Client: The target is a helix-turn-helix protein from Bacillota.

Target sequence: MSFKKVNEKLEINKRLKNDTELKKAYDEAQREYEIVKQLVKMRNEMGLSQSDVAKKSGLTQQMVSRIETVDNSPTLKNFIKYIDSVGLEIKIVKKTEGMEYSKV

Starting binder: SIRENRVELKAEAIRRIGELQAEVASLERRVAAAGGSDEPLLNETDEVKQQISFLRNFADRITELL

Predicted starting complex, target first:
């Protein structure tokens, strides 16, 4: 039922142990999934359908669906249109040098 | 080998996608039987669909490594 359950079925930690490139691919997929999961959550909290987002953003409903399914990388322009339509903004911050403080 | 591990993991991800797709089909039938407004069932369905999307993306990235 959760992302944790999917990880347990794949025994992912064991399979990633000695494969740096696979670990990188997994981490990238995981980061994209978490971002999209938050976007869908925020859209639902606002009571907006995918059709509503398409109307507000000027995107097609197909493009909105693609942004929300992680299986098709959107252009930056289209991603920003989505973000604006759900009342969000993007801030760019520097990572702390030499420290690993990031949490998901 | 590293390549064999990648091939096996991709195959496992694809098998899990198939299992989750069957779960979505079952959940969608239950949502329809409940009149389409059972929020816990709708939320569970969305969670499973998001897991499918993750697995597809990950499997695609594995393919790029092969």
């Amino acid at each position: 039922m959760s992302f944790k359950k999917v990880n347990e079925k794949l025994e992912i930690n064991k399979r990633l142990k000695n494969d740096t490139e696979l670990k990188k691919a997994y981490d990238e997929a995981q980061r994209e999934y978490e971002i999209v999961k938050q976007l869908v959550k925020m859209r639902n909290e606002m009571g907006l359908s995918q059709s509503d987002v398409a109307k507000k953003s000027g995107l097609t409903q197909q493009m909105v669906s693609r942004i929300e399914t992680v299986d098709n990388s959107p252009t930056l322009k289209n991603f920003i249109k989505y973000i604006d339509s759900v009342g969000l903004e993007i801030k760019i911050v520097k990572k702390t040098e030499g420290m690993e403080y990031s949490k998901v | 080998s590293i390549r064999e591990n990648r091939v096996e993991l991709k195959a496992e991800a694809i098998r899990r996608i198939g299992e989750l797709q069957a779960e979505v089909a079952s959940l969608e039938r239950r949502v329809a039987a409940a009149g389409g407004s059972d929020e816990p069932l709708l939320n569970e369905t969305d969670e499973v669909k998001q897991q499918i999307s993750f697995l597809r993306n990950f499997a695609d990235r594995i393919t790029e490594l092969l």

Consultant: All the structures and outcomes here are computed predictions, not measurements.

Client: The first step changes the binder by N5S+F54M. What happens?

Consultant: Predicted binding is reduced, so the start remains the working design. On helix 1, serine loses N5's hydrogen bond to the backbone of target R15. On helix 2, methionine keeps F54's contacts with target Y26, A29, Q30 and Y33 but misses F3, and binder F58 loses target A25. A ring may suit this aromatic patch better, though neither change is tested alone.

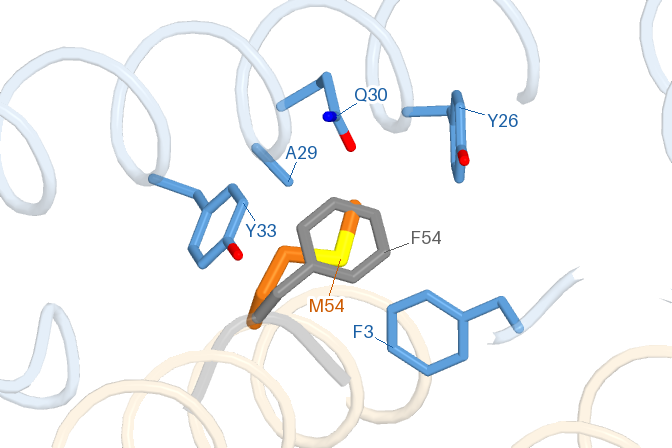
F54M beside target F3, Y26, A29, Q30 and Y33, with the old side chain gray, the new one orange and target residues blue. Dashes in these pictures mark polar contacts in a single prediction; the text follows the consensus of the predictions, so the two can differ.

Client: What about S53G, on helix 2?

Consultant: Predicted affinity is higher, and S53G enters the working design. Serine rests against target T69, whereas glycine only grazes T69, V70 and D71. Binder N5 also gains a hydrogen bond to target R15. Removing the side chain may let the helix settle better, but the contacts give no clear explanation.

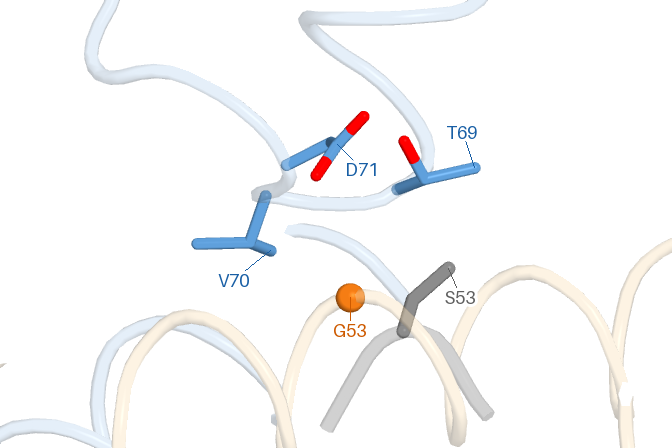
S53G with target T69, V70 and D71.

Client: And N5L?

Consultant: Predicted binding is unchanged, so N5 stays. Leucine gives up the hydrogen bonds and packing with target R15, while binder E12, L20 and Q51 lose contacts with target L10, M1 and S2, respectively. N5's bonds seem dispensable, which makes F54M the likelier cause of the first result.

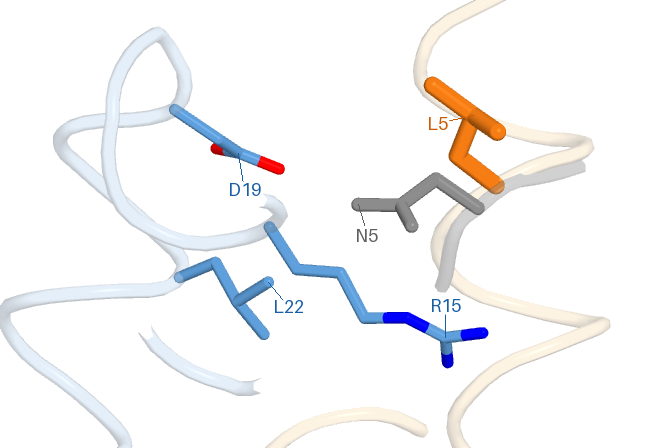
N5L with target R15, D19 and L22.

Client: How does I2M fare, at the start of helix 1?

Consultant: The calculation rates it about the same, and it is not kept. Methionine lies against target D19, which isoleucine hardly reaches, but a nonpolar chain probably offers that acid little.

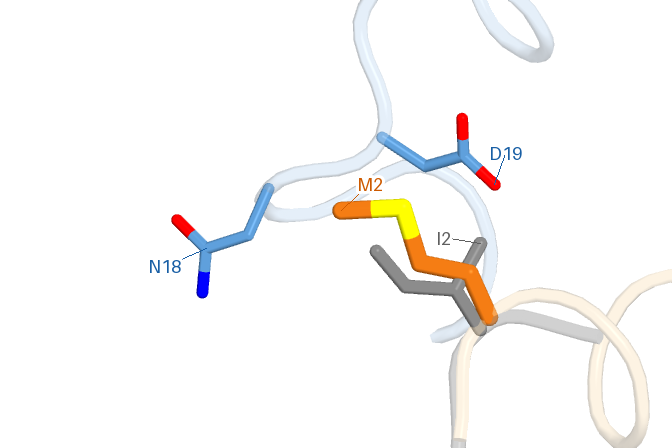
I2M with target N18 and D19.

Client: What does E23W do, further along that helix?

Consultant: The predicted effect is neutral, so E23 remains. Glutamate hydrogen-bonds to the backbone of target M1, while tryptophan finds no lasting partner. Binder L20 and Q51 also lose target M1 and S2, suggesting that these contacts at the target's tip matter little.

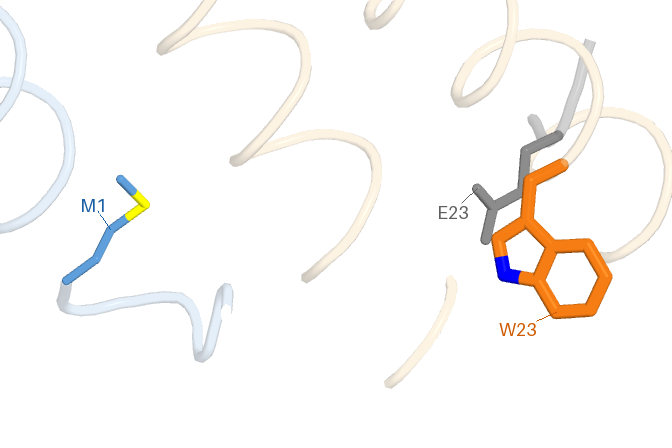
E23W with target M1.

Client: And D46I, on helix 2?

Consultant: Predicted binding is improved, and D46I joins S53G in the working design. A salt bridge with target R43 gives way to hydrophobic contact with target V40. Binder N43 gains a hydrogen bond to target N44, binder Q50 gains one to the backbone of target V36, and binder K49 meets target T69. Isoleucine plausibly seats this stretch better than an ion pair that competes with water.

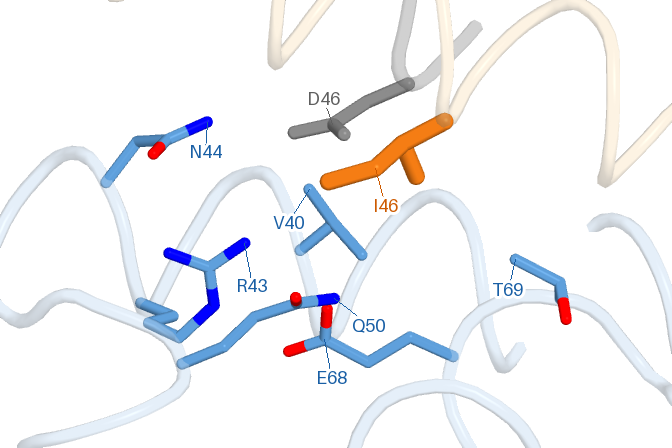
D46I with target V40, R43, N44, Q50, E68 and T69.

Client: What comes of A13I, on helix 1?

Consultant: Predicted affinity holds level, and alanine stays. The larger side chain presses against target L10, which alanine only brushes, but binder N5 loses its hold on target R15. The gain and loss may cancel, or both may be minor.

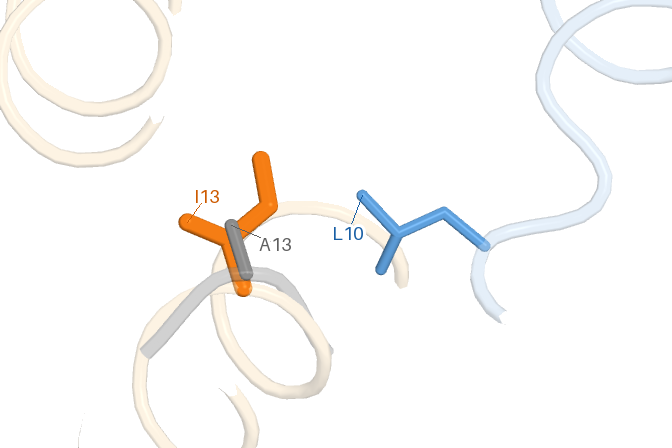
A13I with target L10.

Client: The next step is L20I+V48K, one change on each helix.

Consultant: Predicted binding is unchanged, and neither is adopted. L20 contacts target M1 and V48 skims it, while neither replacement engages the target steadily. Binder N5 also loses a hydrogen bond to target R15. Again, contact with M1 looks expendable.

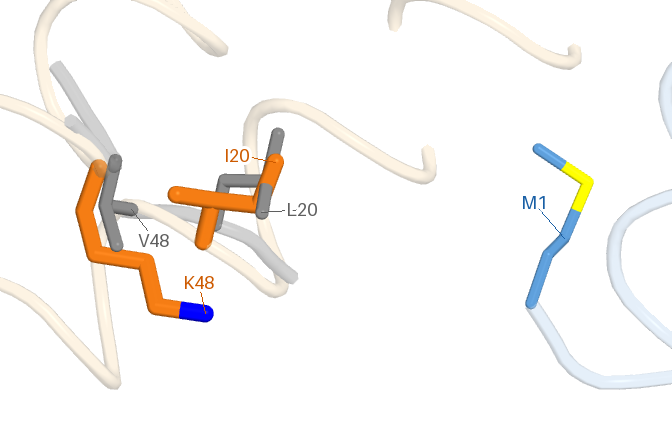
L20I+V48K with target M1.

Client: What about E12G, on helix 1?

Consultant: The calculation shows no preference, so E12 stays. Glycine keeps only a trace of glutamate's contact with target L10, so that packing probably contributes little.

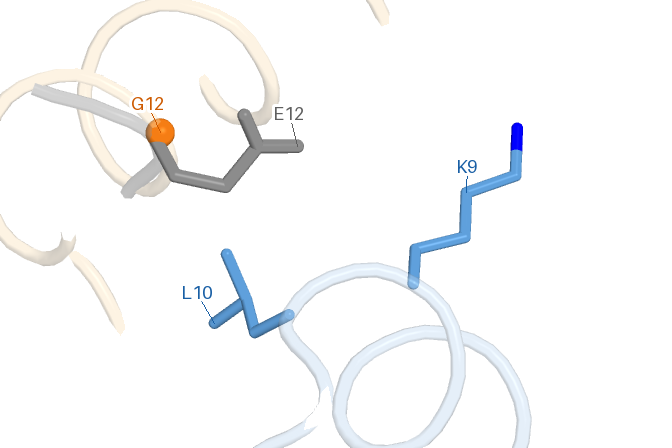
E12G with target K9 and L10.

Client: And A13S?

Consultant: Its predicted effect is neutral, and it is set aside. Serine, like alanine, scarcely reaches target L10. Binder E12 trades its contact with L10 for a salt bridge to target R15, with no evident benefit.

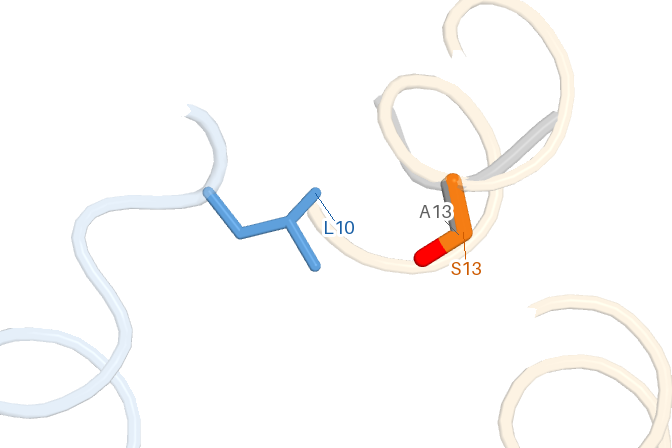
A13S with target L10.

Client: How does L65W do, at the end of helix 2?

Consultant: It is disfavored by the calculation, so L65 is retained. Leucine sits against target E21 and L22, but tryptophan keeps only E21. The bulky ring probably fits poorly beside L22, a hydrophobic residue that binder L9, F58 and I62 also cover.

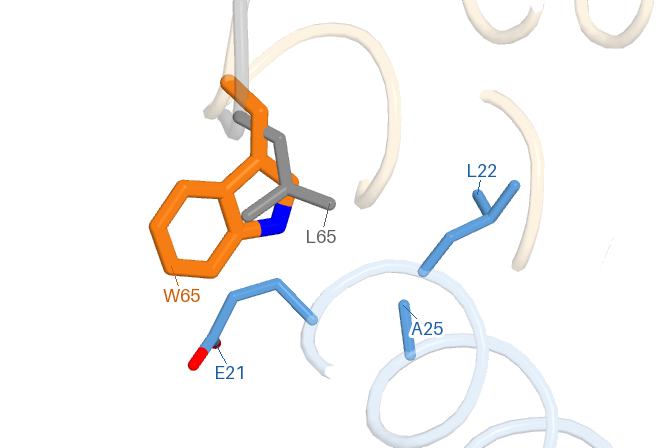
L65W with target E21, L22 and A25.

Client: What happens with E12D+I62V?

Consultant: Predicted affinity is about the same, and neither carries forward. Aspartate forms a salt bridge with target R15 in place of glutamate's contact with target L10, and binder N5 loses a hydrogen bond to that arginine. On helix 2, valine still reaches target L22, so a smaller hydrophobic residue appears tolerable.

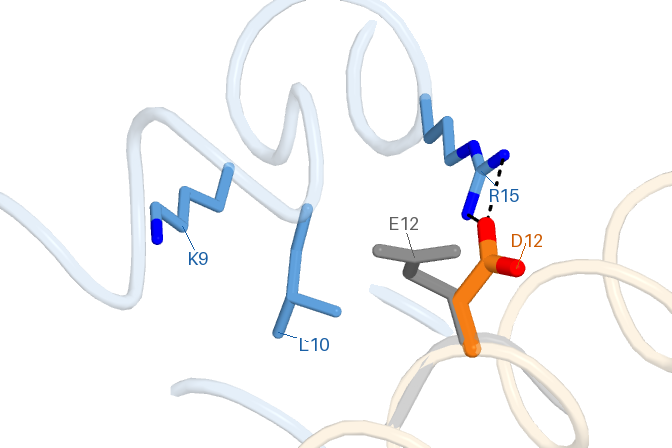
E12D with target K9, L10 and R15.

Client: And A13I+R15E, which includes the binder's own R15 on helix 1?

Consultant: Predicted binding is unchanged, as is the working design. Isoleucine again meets target L10 while binder N5 lets go of target R15, which now pairs with binder E12. Binder position 15 has no stable target contact with either charge.

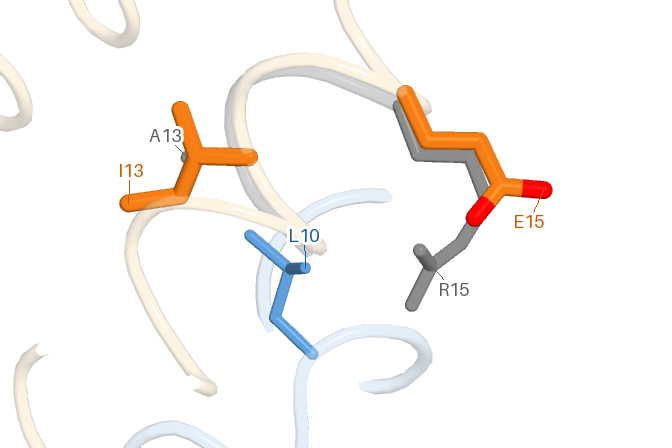
A13I+R15E with target L10.

Client: What about S37T, in the binder's loop?

Consultant: The calculation is indifferent, and serine stays. Neither residue makes lasting contact with the target, so the extra methyl group presumably has nothing to act on.

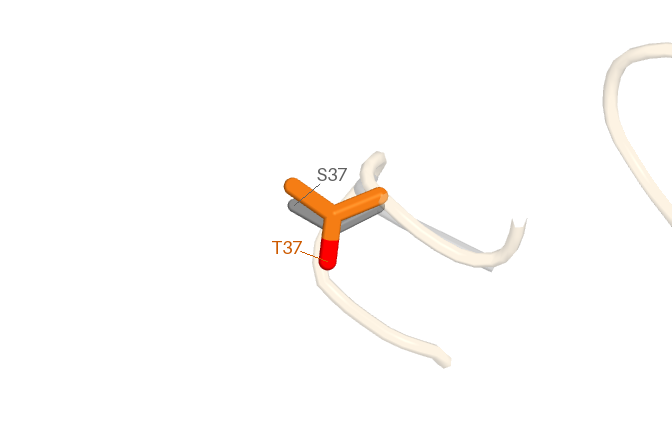
S37T, with no target residue near enough to draw.

Client: And I2L?

Consultant: Predicted affinity stays level, so it is left out. Like methionine, leucine makes fuller contact with target D19 than isoleucine does, but offers no polar group to complement it.

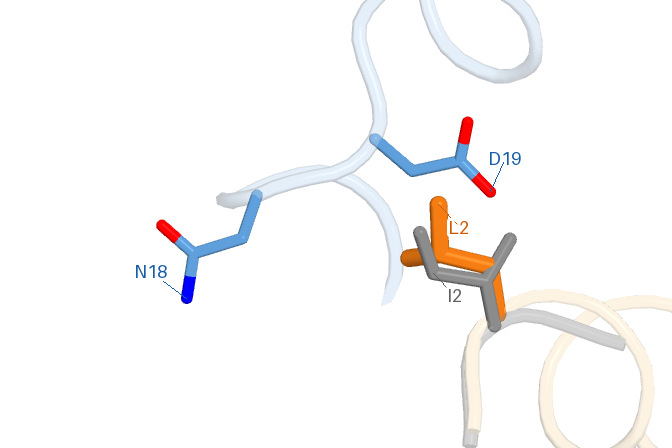
I2L with target N18 and D19.

Client: What does I2R+R16L do, both on helix 1?

Consultant: The predicted effect is positive, and both enter the working design. Unlike isoleucine, R2 hydrogen-bonds to the backbone of target N18 and lies along D19. R16 holds a positive charge near target K9, whereas leucine contacts both K9 and L10 without that repulsion. Binder R6 also gains a salt bridge to target E21. Either change could account for the gain, since neither appears alone.

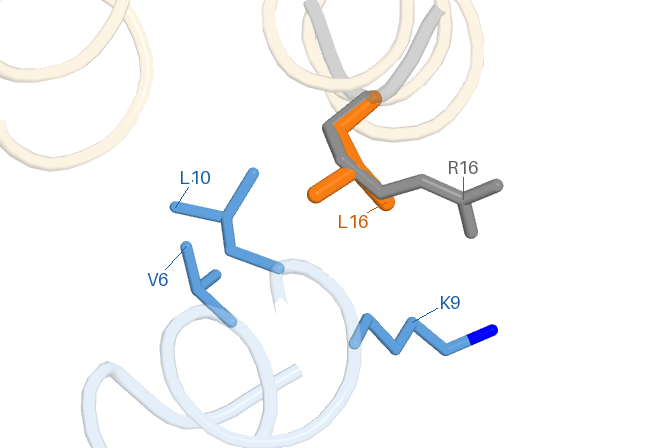
R16L with target V6, K9 and L10.

Client: Which design ranks highest overall?

Consultant: The one carrying I2R+R16L+D46I+S53G. Its predicted binding is far better than the start's, and its interface is modelled with confidence.

Final sequence: SRRENRVELKAEAIRLIGELQAEVASLERRVAAAGGSDEPLLNETIEVKQQIGFLRNFADRITELL

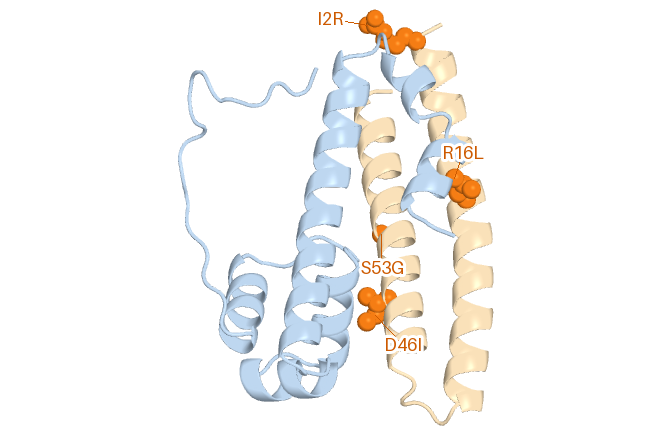
The final complex, with the target pale blue, the binder pale orange and side chains that differ from the start as orange spheres.

Client: What does this target want from a binder?

Consultant: The predictions favor a hydrophobic core spanning both binder helices. F54 lies among target F3, Y26 and Y33, L55 meets target V6, and L9, F58, I62 and L65 surround target L22. An aromatic ring probably suits position 54, and leucine is preferred to tryptophan at 65. The roles of L9, L55 and F58 rest on contacts alone.

The clearest predicted gains come from isoleucine at 46, against target V40, and glycine at 53, opposite target T69. Arginine at 2 and leucine at 16 are favored as a pair. Around the core, the model matches charges: binder R6 with target D19 and E21, binder R61 with target E28 and E32, and binder E8 and E19 with target R15 and K9, respectively.

The substitutions tried at binder positions 12, 13, 23 and 37 bring no predicted gain. The calculations argue against tryptophan's bulk at 65 and aspartate at 46 and, less certainly, against losing the ring at 54 or placing a positive charge beside target K9.